# Engineering an antibody Fv against an ABM domain protein

The target is an ABM domain-containing protein from Alphaproteobacteria.

Target sequence: MSRKPVVRMAELEIDPDTLETYRALLTEEIEASLALEDGVLSLSAVSIRDNPNRIRILEVYADQEAYEAHLRTPHFLKYKNQTAHMVTSLTLIEVDPIAMRAKP

Starting Fv, with heavy (HC) and light (LC) chains each numbered sequentially: VH: EVQLVQSGAEVKKPGSSVKVSCKASGGDFSIYEISWVRQAPGQGLEWMGGITPILGTANYAQKFQGRVTITADESTSTAYMELSSLRSEDTAVYYCAREYIDDIGFESWGQGTLVTVSS VL: NFMLTQPHSVSESPGKTVTISCTRSSGSISSSNVYWYQQRPGSAPTTVIYRNSNRPSGVPDRFSGSIDSSSNSASLTISGLKTEDEADYYCQSADRSRQRAVFGGGTKLTVL

Here is the predicted structure of the unmutated complex.
Amino acid sequence: MSRKPVVRMAELEIDPDTLETYRALLTEEIEASLALEDGVLSLSAVSIRDNPNRIRILEVYADQEAYEAHLRTPHFLKYKNQTAHMVTSLTLIEVDPIAMRAKP
Amino acid sequence: EVQLVQSGAEVKKPGSSVKVSCKASGGDFSIYEISWVRQAPGQGLEWMGGITPILGTANYAQKFQGRVTITADESTSTAYMELSSLRSEDTAVYYCAREYIDDIGFESWGQGTLVTVSS
Amino acid sequence: NFMLTQPHSVSESPGKTVTISCTRSSGSISSSNVYWYQQRPGSAPTTVIYRNSNRPSGVPDRFSGSIDSSSNSASLTISGLKTEDEADYYCQSADRSRQRAVFGGGTKLTVL
């Protein structure tokens, strides 16, 4: 019986004064997570066209254990600590996957 | 399933301190924030502060800054809240609560600890 | 700083539907997830709605949560009211920039 992936959707708004710093930290975190953690299957972050401080992130982890391991990594903790005050809005949306595909 | 078990009721005199413990079982301790919320008799819920053990720093409501200290001991999976310079107005039930991961909202609540401050 | 305002009390008959409002005083209700807690007399709170509209395991589907951005409010709706639903209900949101929780004042639900 296969493990159930953890899929998370986050909607964020970032303080405009810190947006470029936030984007750099987010990019660093995403790149480190995919490079270093086999259990992080996908991290995709986009901004809303014409509203660059509005960000949407779709996160896919192999299972709950992989998600919890991610939260202990130095690269996640750096991101969390350094961006906490830059995030003016955050809502987490519970989602059920319909289809999730990516080419190798 | 996480369970939060708190220390027993306490009767204290004005000017003293109280330290309430909250032992977590079932699940990881280090990555979840444990918050402290109090409720005076007949009153609503009031957030006091919280700590995420792996991050090592506590956040406090401004009302309690300087009087409350929140700590966590990873080796025993126990969080602590210490409130000093107690007054009669501090008489309340003190709850610990564990947040949903990476969010500010509570999944599980301890049973509560009654602290009575009387002369 | 912001406040969450709830009605002090609401009442309704068994089998009917009640809605409890939670209005944010400043800033957007959509800037953080909203949670709802049930507290029966003499007991610790329990979570009945998490992240705006989701139910924890064991919470009946007659409990639902919603957000209304136009009125800057959240709502807890309980359909098919039962006498065991009589409790205090609290909404909770967060001030993300200050990493702190904010509770509503609470609503006493009476089932007549």
């Amino acid at each position: 019986m296969s493990r159930k992936p953890v899929v998370r959707m986050a909607e964020l708004e970032i303080d405009p004064d810190t947006l470029e710093t936030y984007r750099a930290l987010l990019t660093e975190e995403i790149e480190a997570s995919l490079a270093l953690e086999d259990g992080v299957l996908s991290l995709s972050a986009v901004s809303i066209r014409d509203n660059p401080n509005r960000i949407r992130i779709l996160e896919v982890y192999a299972d709950q254990e992989a998600y919890e391991a991610h939260l202990r990594t130095p690269h996640f903790l750096k991101y969390k600590n350094q961006t906490a005050h830059m995030v003016t809005s955050l809502t987490l949306i519970e989602v059920d996957p319909i289809a999730m595909r990516a080419k190798p | 399933e996480v369970q939060l078990v708190q220390s027993g009721a306490e009767v204290k005199k004005p000017g003293s301190s109280v330290k309430v413990s909250c032992k977590a079982s079932g699940g990881d301790f280090s990555i979840y924030e444990i918050s402290w919320v109090r409720q005076a008799p007949g009153q609503g819920l009031e957030w006091m502060g919280g700590i995420t053990p792996i991050l090592g720093t506590a956040n406090y409501a401004q009302k309690f800054q300087g009087r409350v200290t929140i700590t966590a001991d990873e080796s025993t999976s126990t969080a602590y809240m210490e409130l000093s310079s107690l007054r009669s107005e501090d008489t309340a039930v003190y709850y610990c609560a564990r947040e949903y991961i990476d969010d500010i909202g509570f999944e599980s609540w301890g049973q509560g600890t009654l602290v009575t401050v009387s002369s | 700083n912001f406040m969450l305002t709830q009605p002090h009390s609401v009442s309704e008959s068994p089998g009917k539907t009640v809605t409890i409002s939670c209005t944010r005083s400043s800033g957007s209700i959509s800037s953080s997830n909203v949670y709802w807690y049930q507290q029966r007399p003499g007991s610790a709170p329990t979570t009945v709605i998490y992240r705006n509209s989701n139910r924890p395991s064991g919470v009946p589907d007659r409990f639902s949560g919603s957000i209304d951005s136009s009125s800057n409010s959240a709502s807890l709706t309980i359909s098919g009211l039962k006498t065991e639903d009589e409790a205090d209900y609290y909404c909770q949101s967060a001030d993300r920039s200050r990493q702190r929780a904010v509770f509503g004042g609470g609503t006493k639900l009476t089932v007549l």

Every structure and binding outcome here is predicted by computation, and none has been measured.

(1) The first variant is LC S30H + S31V. S30 grazes target S89 and T91, while S31 rests against target S89 and makes backbone hydrogen bonds to S89 and L90. The variant scores below its parent, the starting design. V31 keeps only the bond to S89, and LC N33 and HC D103 also lose contacts with this target strand. The larger side chains may shift the loop away from it.

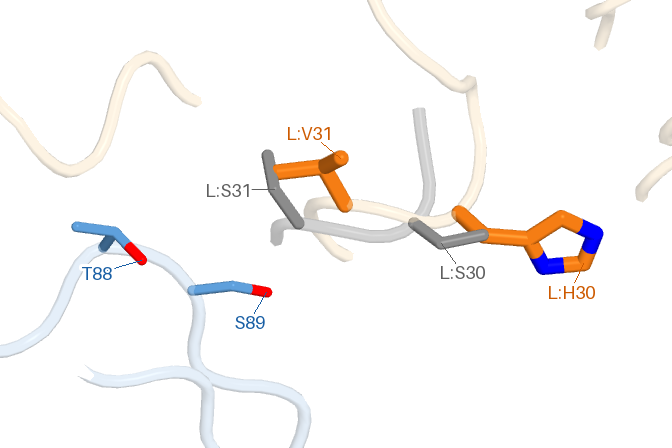
LC S30H + S31V beside target T88 and S89, with old side chains gray, new ones orange and target residues blue. These views use one predicted model apiece and draw its polar contacts as dashes; the description keeps to bonds found in a majority of the models.

(2) HC D28R + LC S97Y replaces an aspartate that pairs with target R72 near E68, and a serine that brushes target V87. Predicted binding is essentially unchanged, and the parent stays. R28 pairs with E68 but lies near R72, while Y97 meets target H85. Either charge at HC 28 seems to bring both attraction and repulsion.

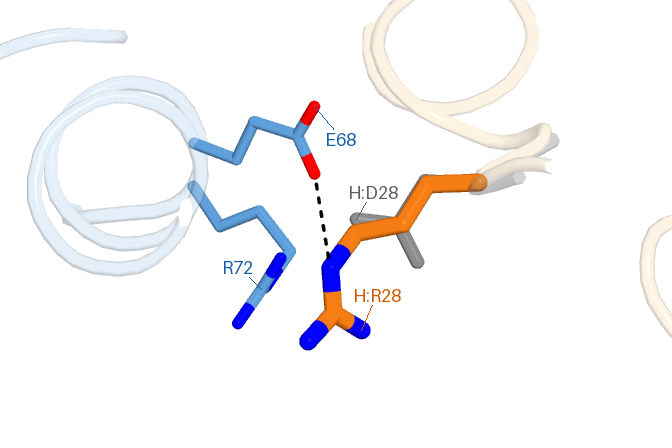
HC D28R with target E68 and R72.

(3) In HC I54E + LC N54E, the original isoleucine lies against target R72 and L77, and the asparagine against target E94. The pair is predicted to be very harmful. No reliable complex emerges. A carboxylate may suit neither nonpolar L77 nor acidic E94, although the effects cannot be separated.

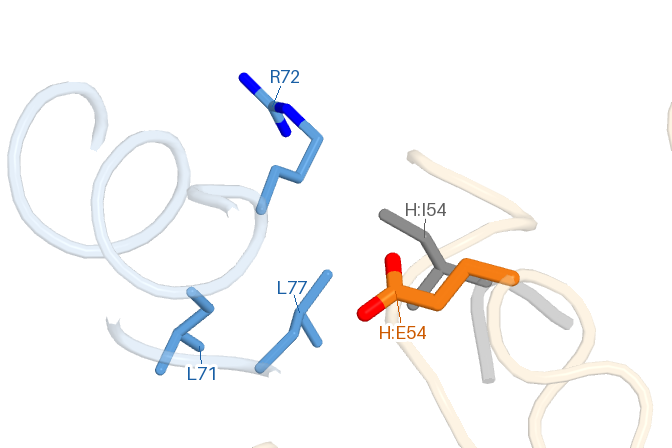
HC I54E with target L71, R72 and L77.

(4) Next is HC L55R + LC S32R + LC R96G. L55 skims target L77 and N81, S32 skims L90 and T91, and R96 contacts L90 near K80. Together they are predicted to be harmless but no improvement, and are not kept. R55 reaches target L77 and K80, R32 covers L90, and LC S97 meets H85, perhaps offsetting the packing lost with R96.

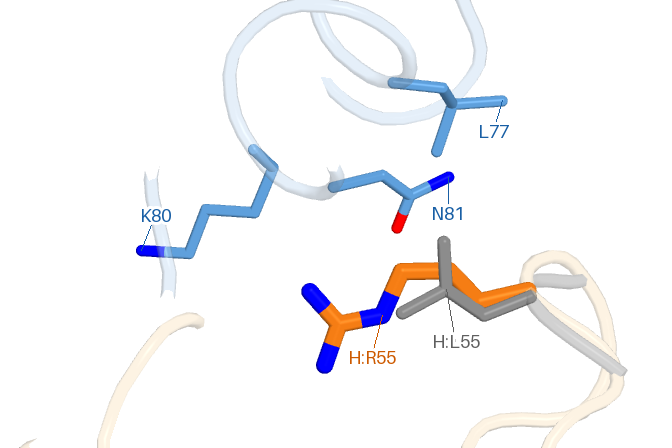
HC L55R with target L77, K80 and N81.

(5) HC I101V + LC R96K shortens an isoleucine touching target Y67 and L71 and exchanges the arginine on target L90. The variant scores far below the parent. Its placement on the target is uncertain. Since glycine at LC 96 is tolerated in variant 4, lost hydrophobic packing at HC 101 is the likelier cause.

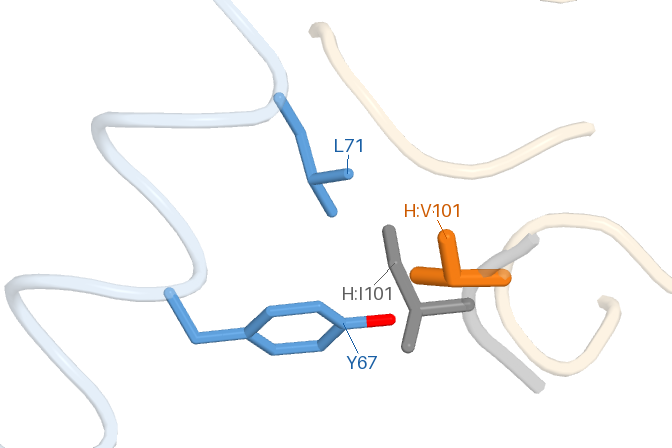
HC I101V with target Y67 and L71.

(6) HC D28Y + HC Y32F + LC N54D alters, respectively, a salt bridge to target R72, a hydrogen bond to E68 and a contact with E94. This Fv is predicted to bind far more weakly, with no dependable binding geometry. Removing polar partners of the target helix while placing an acid near E94 plausibly explains this.

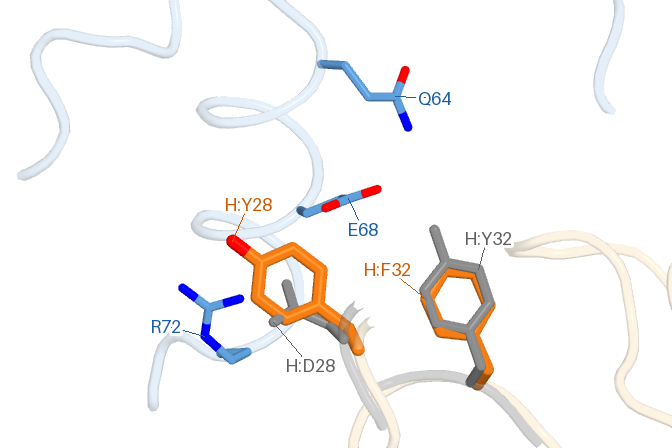
HC D28Y + Y32F with target Q64, E68 and R72.

(7) HC Y32R + LC Y50T replaces a tyrosine hydrogen-bonded to target E68 and a framework tyrosine lying against target E94. The result scores far below the parent and cannot be docked convincingly. Arginine could in principle pair with E68, but may not replace the shape of a ring.

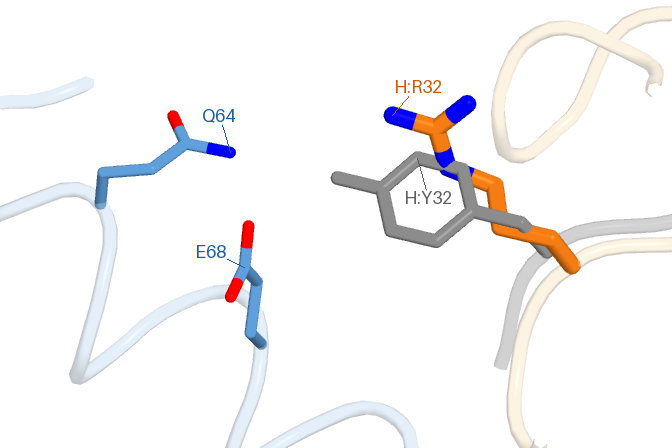
HC Y32R with target Q64 and E68.

(8) In HC D102G + LC N33F, the original aspartate forms a salt bridge with target K80, and the asparagine touches target T91 and bonds to the L92 backbone. The combination is predicted to be strongly harmful, leaving no well-defined complex. Neither replacement side chain can make those polar interactions, so either could be responsible.

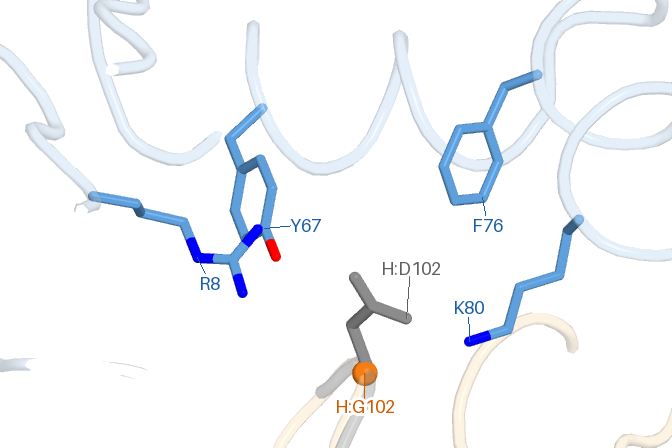
HC D102G, overlaid on the parent's pose, with target R8, Y67, F76 and K80.

(9) HC L55Y + LC R100E changes the leucine that skims target L77 and N81, and an arginine with no lasting target contact. The variant is predicted to bind more tightly and becomes the parent. Y55 settles against L77, and LC R96 gains a hydrogen bond to the target L90 backbone. Better packing may help, but so might E100, indirectly, as it remains off the target.

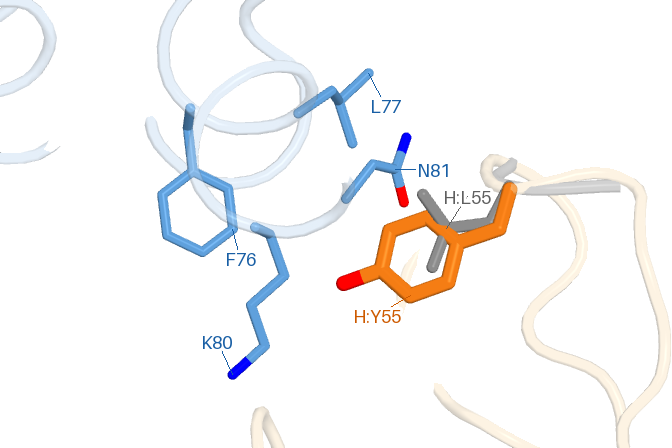
HC L55Y with target F76, L77, K80 and N81.

(10) HC Y55L + LC S30D + LC R96Y follows. Y55 contacts target L77, S30 grazes S89 and T91, and R96 both touches and bonds to L90. The set scores above the parent and is carried forward. L55 keeps the L77 contact, D30 makes a backbone hydrogen bond to T91, and Y96 spans target T88 and L90, although LC S31 loses its packing against S89. The gain probably comes from a better fit along the strand.

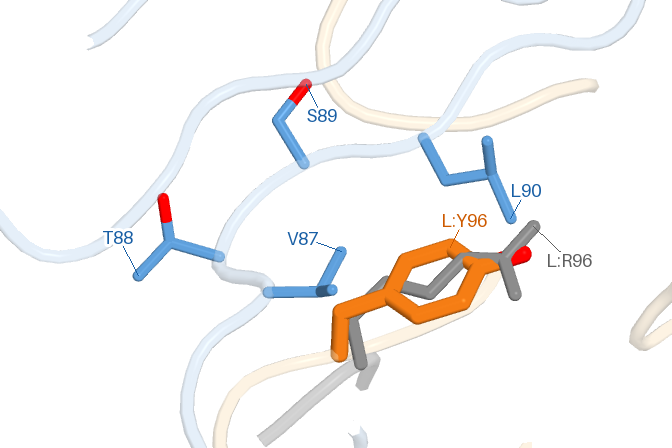
LC R96Y with target V87, T88, S89 and L90.

(11) HC L55N + LC A101I replaces the leucine on target L77 and an alanine without a stable target contact. The pair is predicted to be helpful, giving a new parent. N55 hydrogen-bonds to target N81, LC Y96 reaches V87, and LC Q99 meets A84, while LC I101 stays off the target. These gains apparently outweigh lost contacts from HC Y32, LC D30 and LC Y50, though neither substitution can be credited alone.

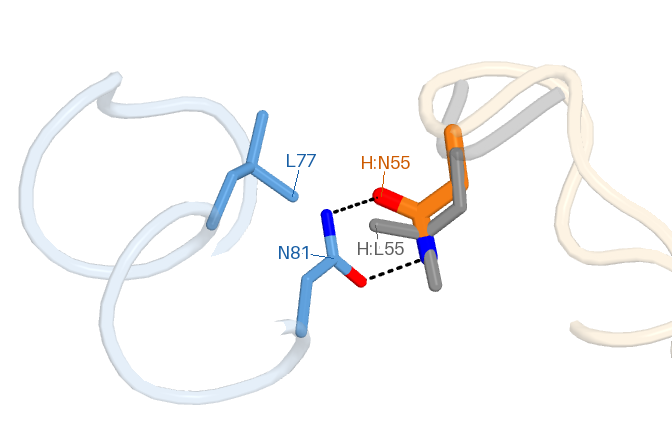
HC L55N with target L77 and N81.

(12) In HC Y32V + LC Y50F + LC R51N, the tyrosines being replaced only graze target E68 and E94. R51 lies against target L92 and forms a salt bridge with E94, near R8. The variant is predicted to bind more weakly. N51 offers E94 just a hydrogen bond, V32 makes no lasting contact, and LC Y96 leaves target V87. The lost salt bridge is a likely contributor.

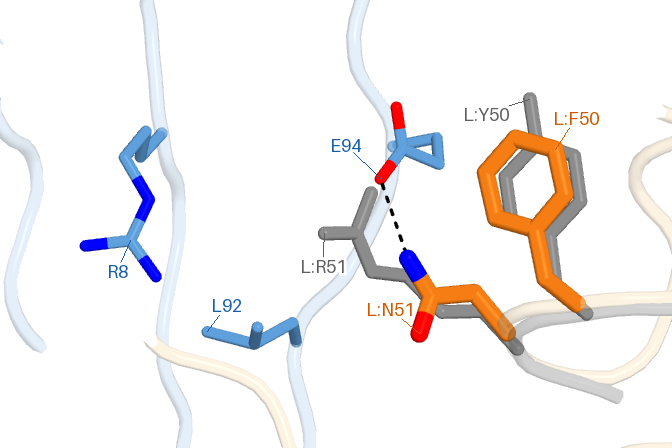
LC Y50F + R51N with target R8, L92 and E94.

(13) HC I31W + HC N55T + LC S32H changes an isoleucine nestled against target E68, L71 and R72, the asparagine bonded to N81, and a serine brushing L90 and T91. It scores far below the parent, with no trustworthy arrangement of the complex. Tryptophan may be too large for this helix surface, and threonine may not reach N81.

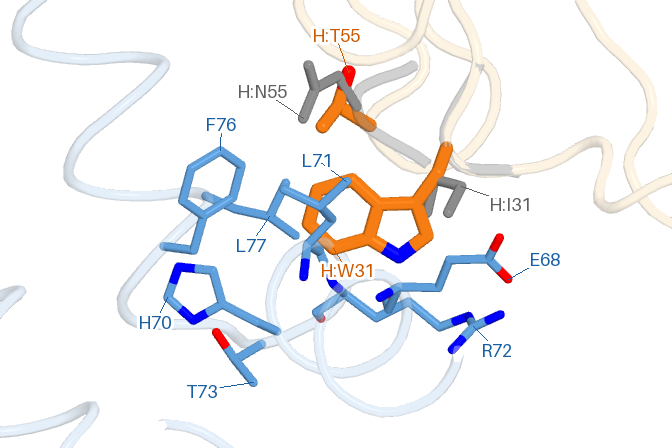
HC I31W + N55T, overlaid on the parent's pose, with target residues including E68, L71, R72 and L77.

(14) Next is HC S30G + I31F + D102E. S30 grazes target R72, I31 sits on the same helix, and D102 now forms salt bridges with target R8 and K80. The set is predicted to be very harmful. F31 keeps the isoleucine's partners, and G30 loses touch. E102 adds packing and retains K80 but loses the R8 salt bridge. That loss, crowding by F31 or glycine's flexibility could contribute, but the contacts hardly explain so large a drop.

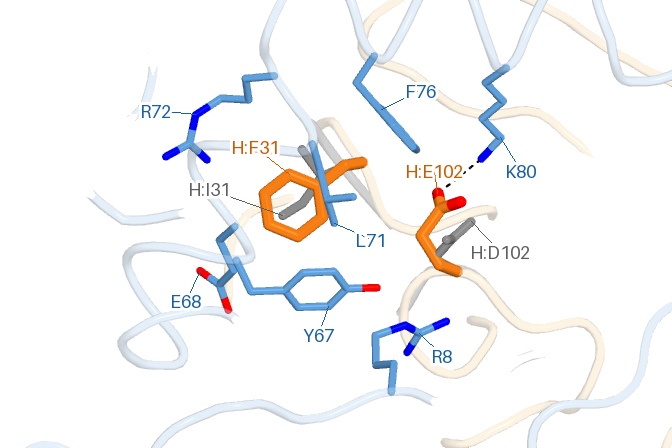
HC I31F + D102E with target residues including R8, L71, F76 and K80.

(15) HC Y32N + LC S31V replaces the tyrosine grazing target E68 and the serine bonded to target S89 and L90. The variant scores below the parent. N32 loses touch, yet V31 retains the serine's interactions, so the contacts give no clear reason. Variant 1 shares S31V, suggesting that valine suits this loop poorly.

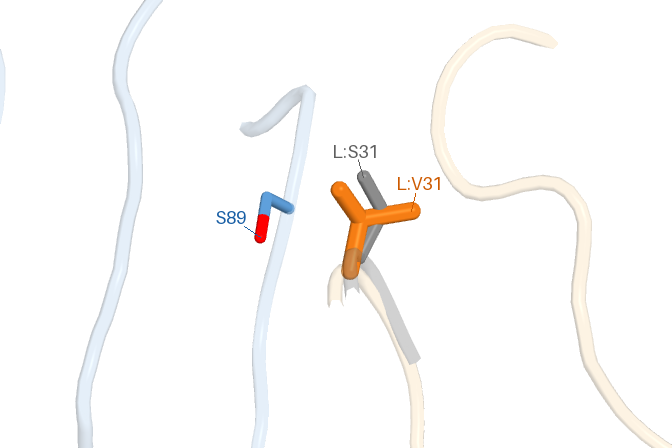
LC S31V with target S89.

(16) HC I31V + HC D102L + LC Y96H alters the isoleucine on target E68, L71 and R72, the aspartate paired with R8 and K80, and the tyrosine covering V87 through L90. This Fv is predicted to bind more weakly. V31 keeps its partners, L102 trades salt bridges for packing, and H96 bonds to the L90 backbone but leaves V87 and T88. Lost charge pairing and coverage seem to outweigh new hydrogen bonds, including those from HC Y32 to target Q64 and E68.

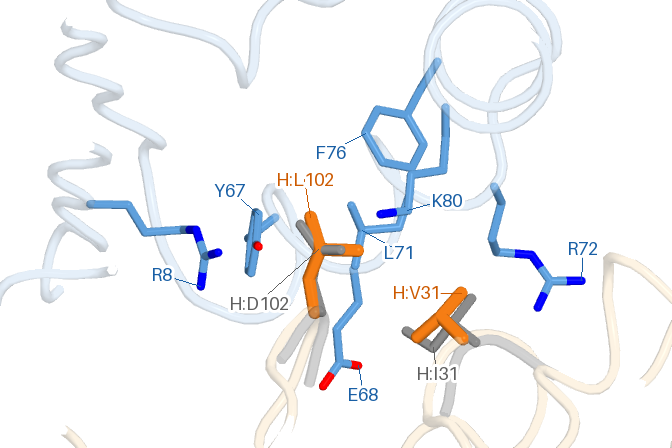
HC I31V + D102L with target residues including R8, E68, L71 and K80.

(17) LC S32Y + R51D replaces the serine skimming target L90 and T91 and the arginine paired with target E94. The variant scores far below the parent. Y32 gains contacts along target T88 to L90 and LC Y50 bonds to E94, but D51 places its negative charge beside E94, and LC Y96 and Q99 lose some packing. Repulsion in place of a salt bridge is the likely cause, consistent with variant 12.

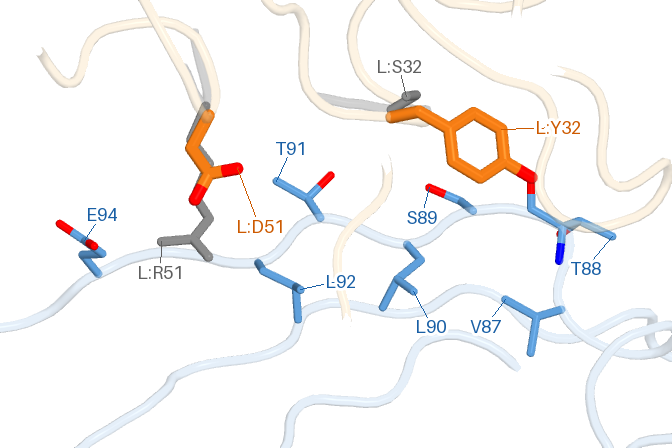
LC S32Y + R51D with target V87 through L92 and E94.

The best design is variant 11, which is predicted to bind far more tightly than the start and has a confidently modelled interface. It carries HC L55N and LC S30D + R96Y + R100E + A101I.

Final sequence: VH: EVQLVQSGAEVKKPGSSVKVSCKASGGDFSIYEISWVRQAPGQGLEWMGGITPINGTANYAQKFQGRVTITADESTSTAYMELSSLRSEDTAVYYCAREYIDDIGFESWGQGTLVTVSS VL: NFMLTQPHSVSESPGKTVTISCTRSSGSIDSSNVYWYQQRPGSAPTTVIYRNSNRPSGVPDRFSGSIDSSSNSASLTISGLKTEDEADYYCQSADYSRQEIVFGGGTKLTVL

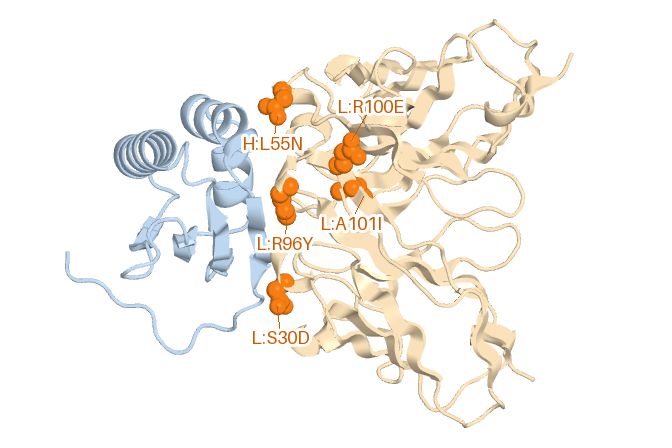
The final complex, with the target pale blue, the binder pale orange and side chains that differ from the start as orange spheres.

On the target's helices, the predictions favor medium-sized hydrophobic side chains: HC I31, I54 and I101 cover target Y67, E68, L71, R72 and L77. Around these they favor matched polar partners, with HC D102 between target R8 and K80 and HC N55 at target N81. HC 28 appears to accept either charge.

Along the target's strand, they favor small polar residues at LC 31 and 33 for backbone hydrogen bonding, tyrosine at LC 96 across target V87 to L90, and arginine at LC 51 against target E94.

They disfavor acids at LC 51, LC 54 or HC 54, aromatic bulk at HC 31, valine at LC 31, and replacement of HC Y32, I101 or D102. Because every variant combines substitutions, each of these single-position preferences remains an inference.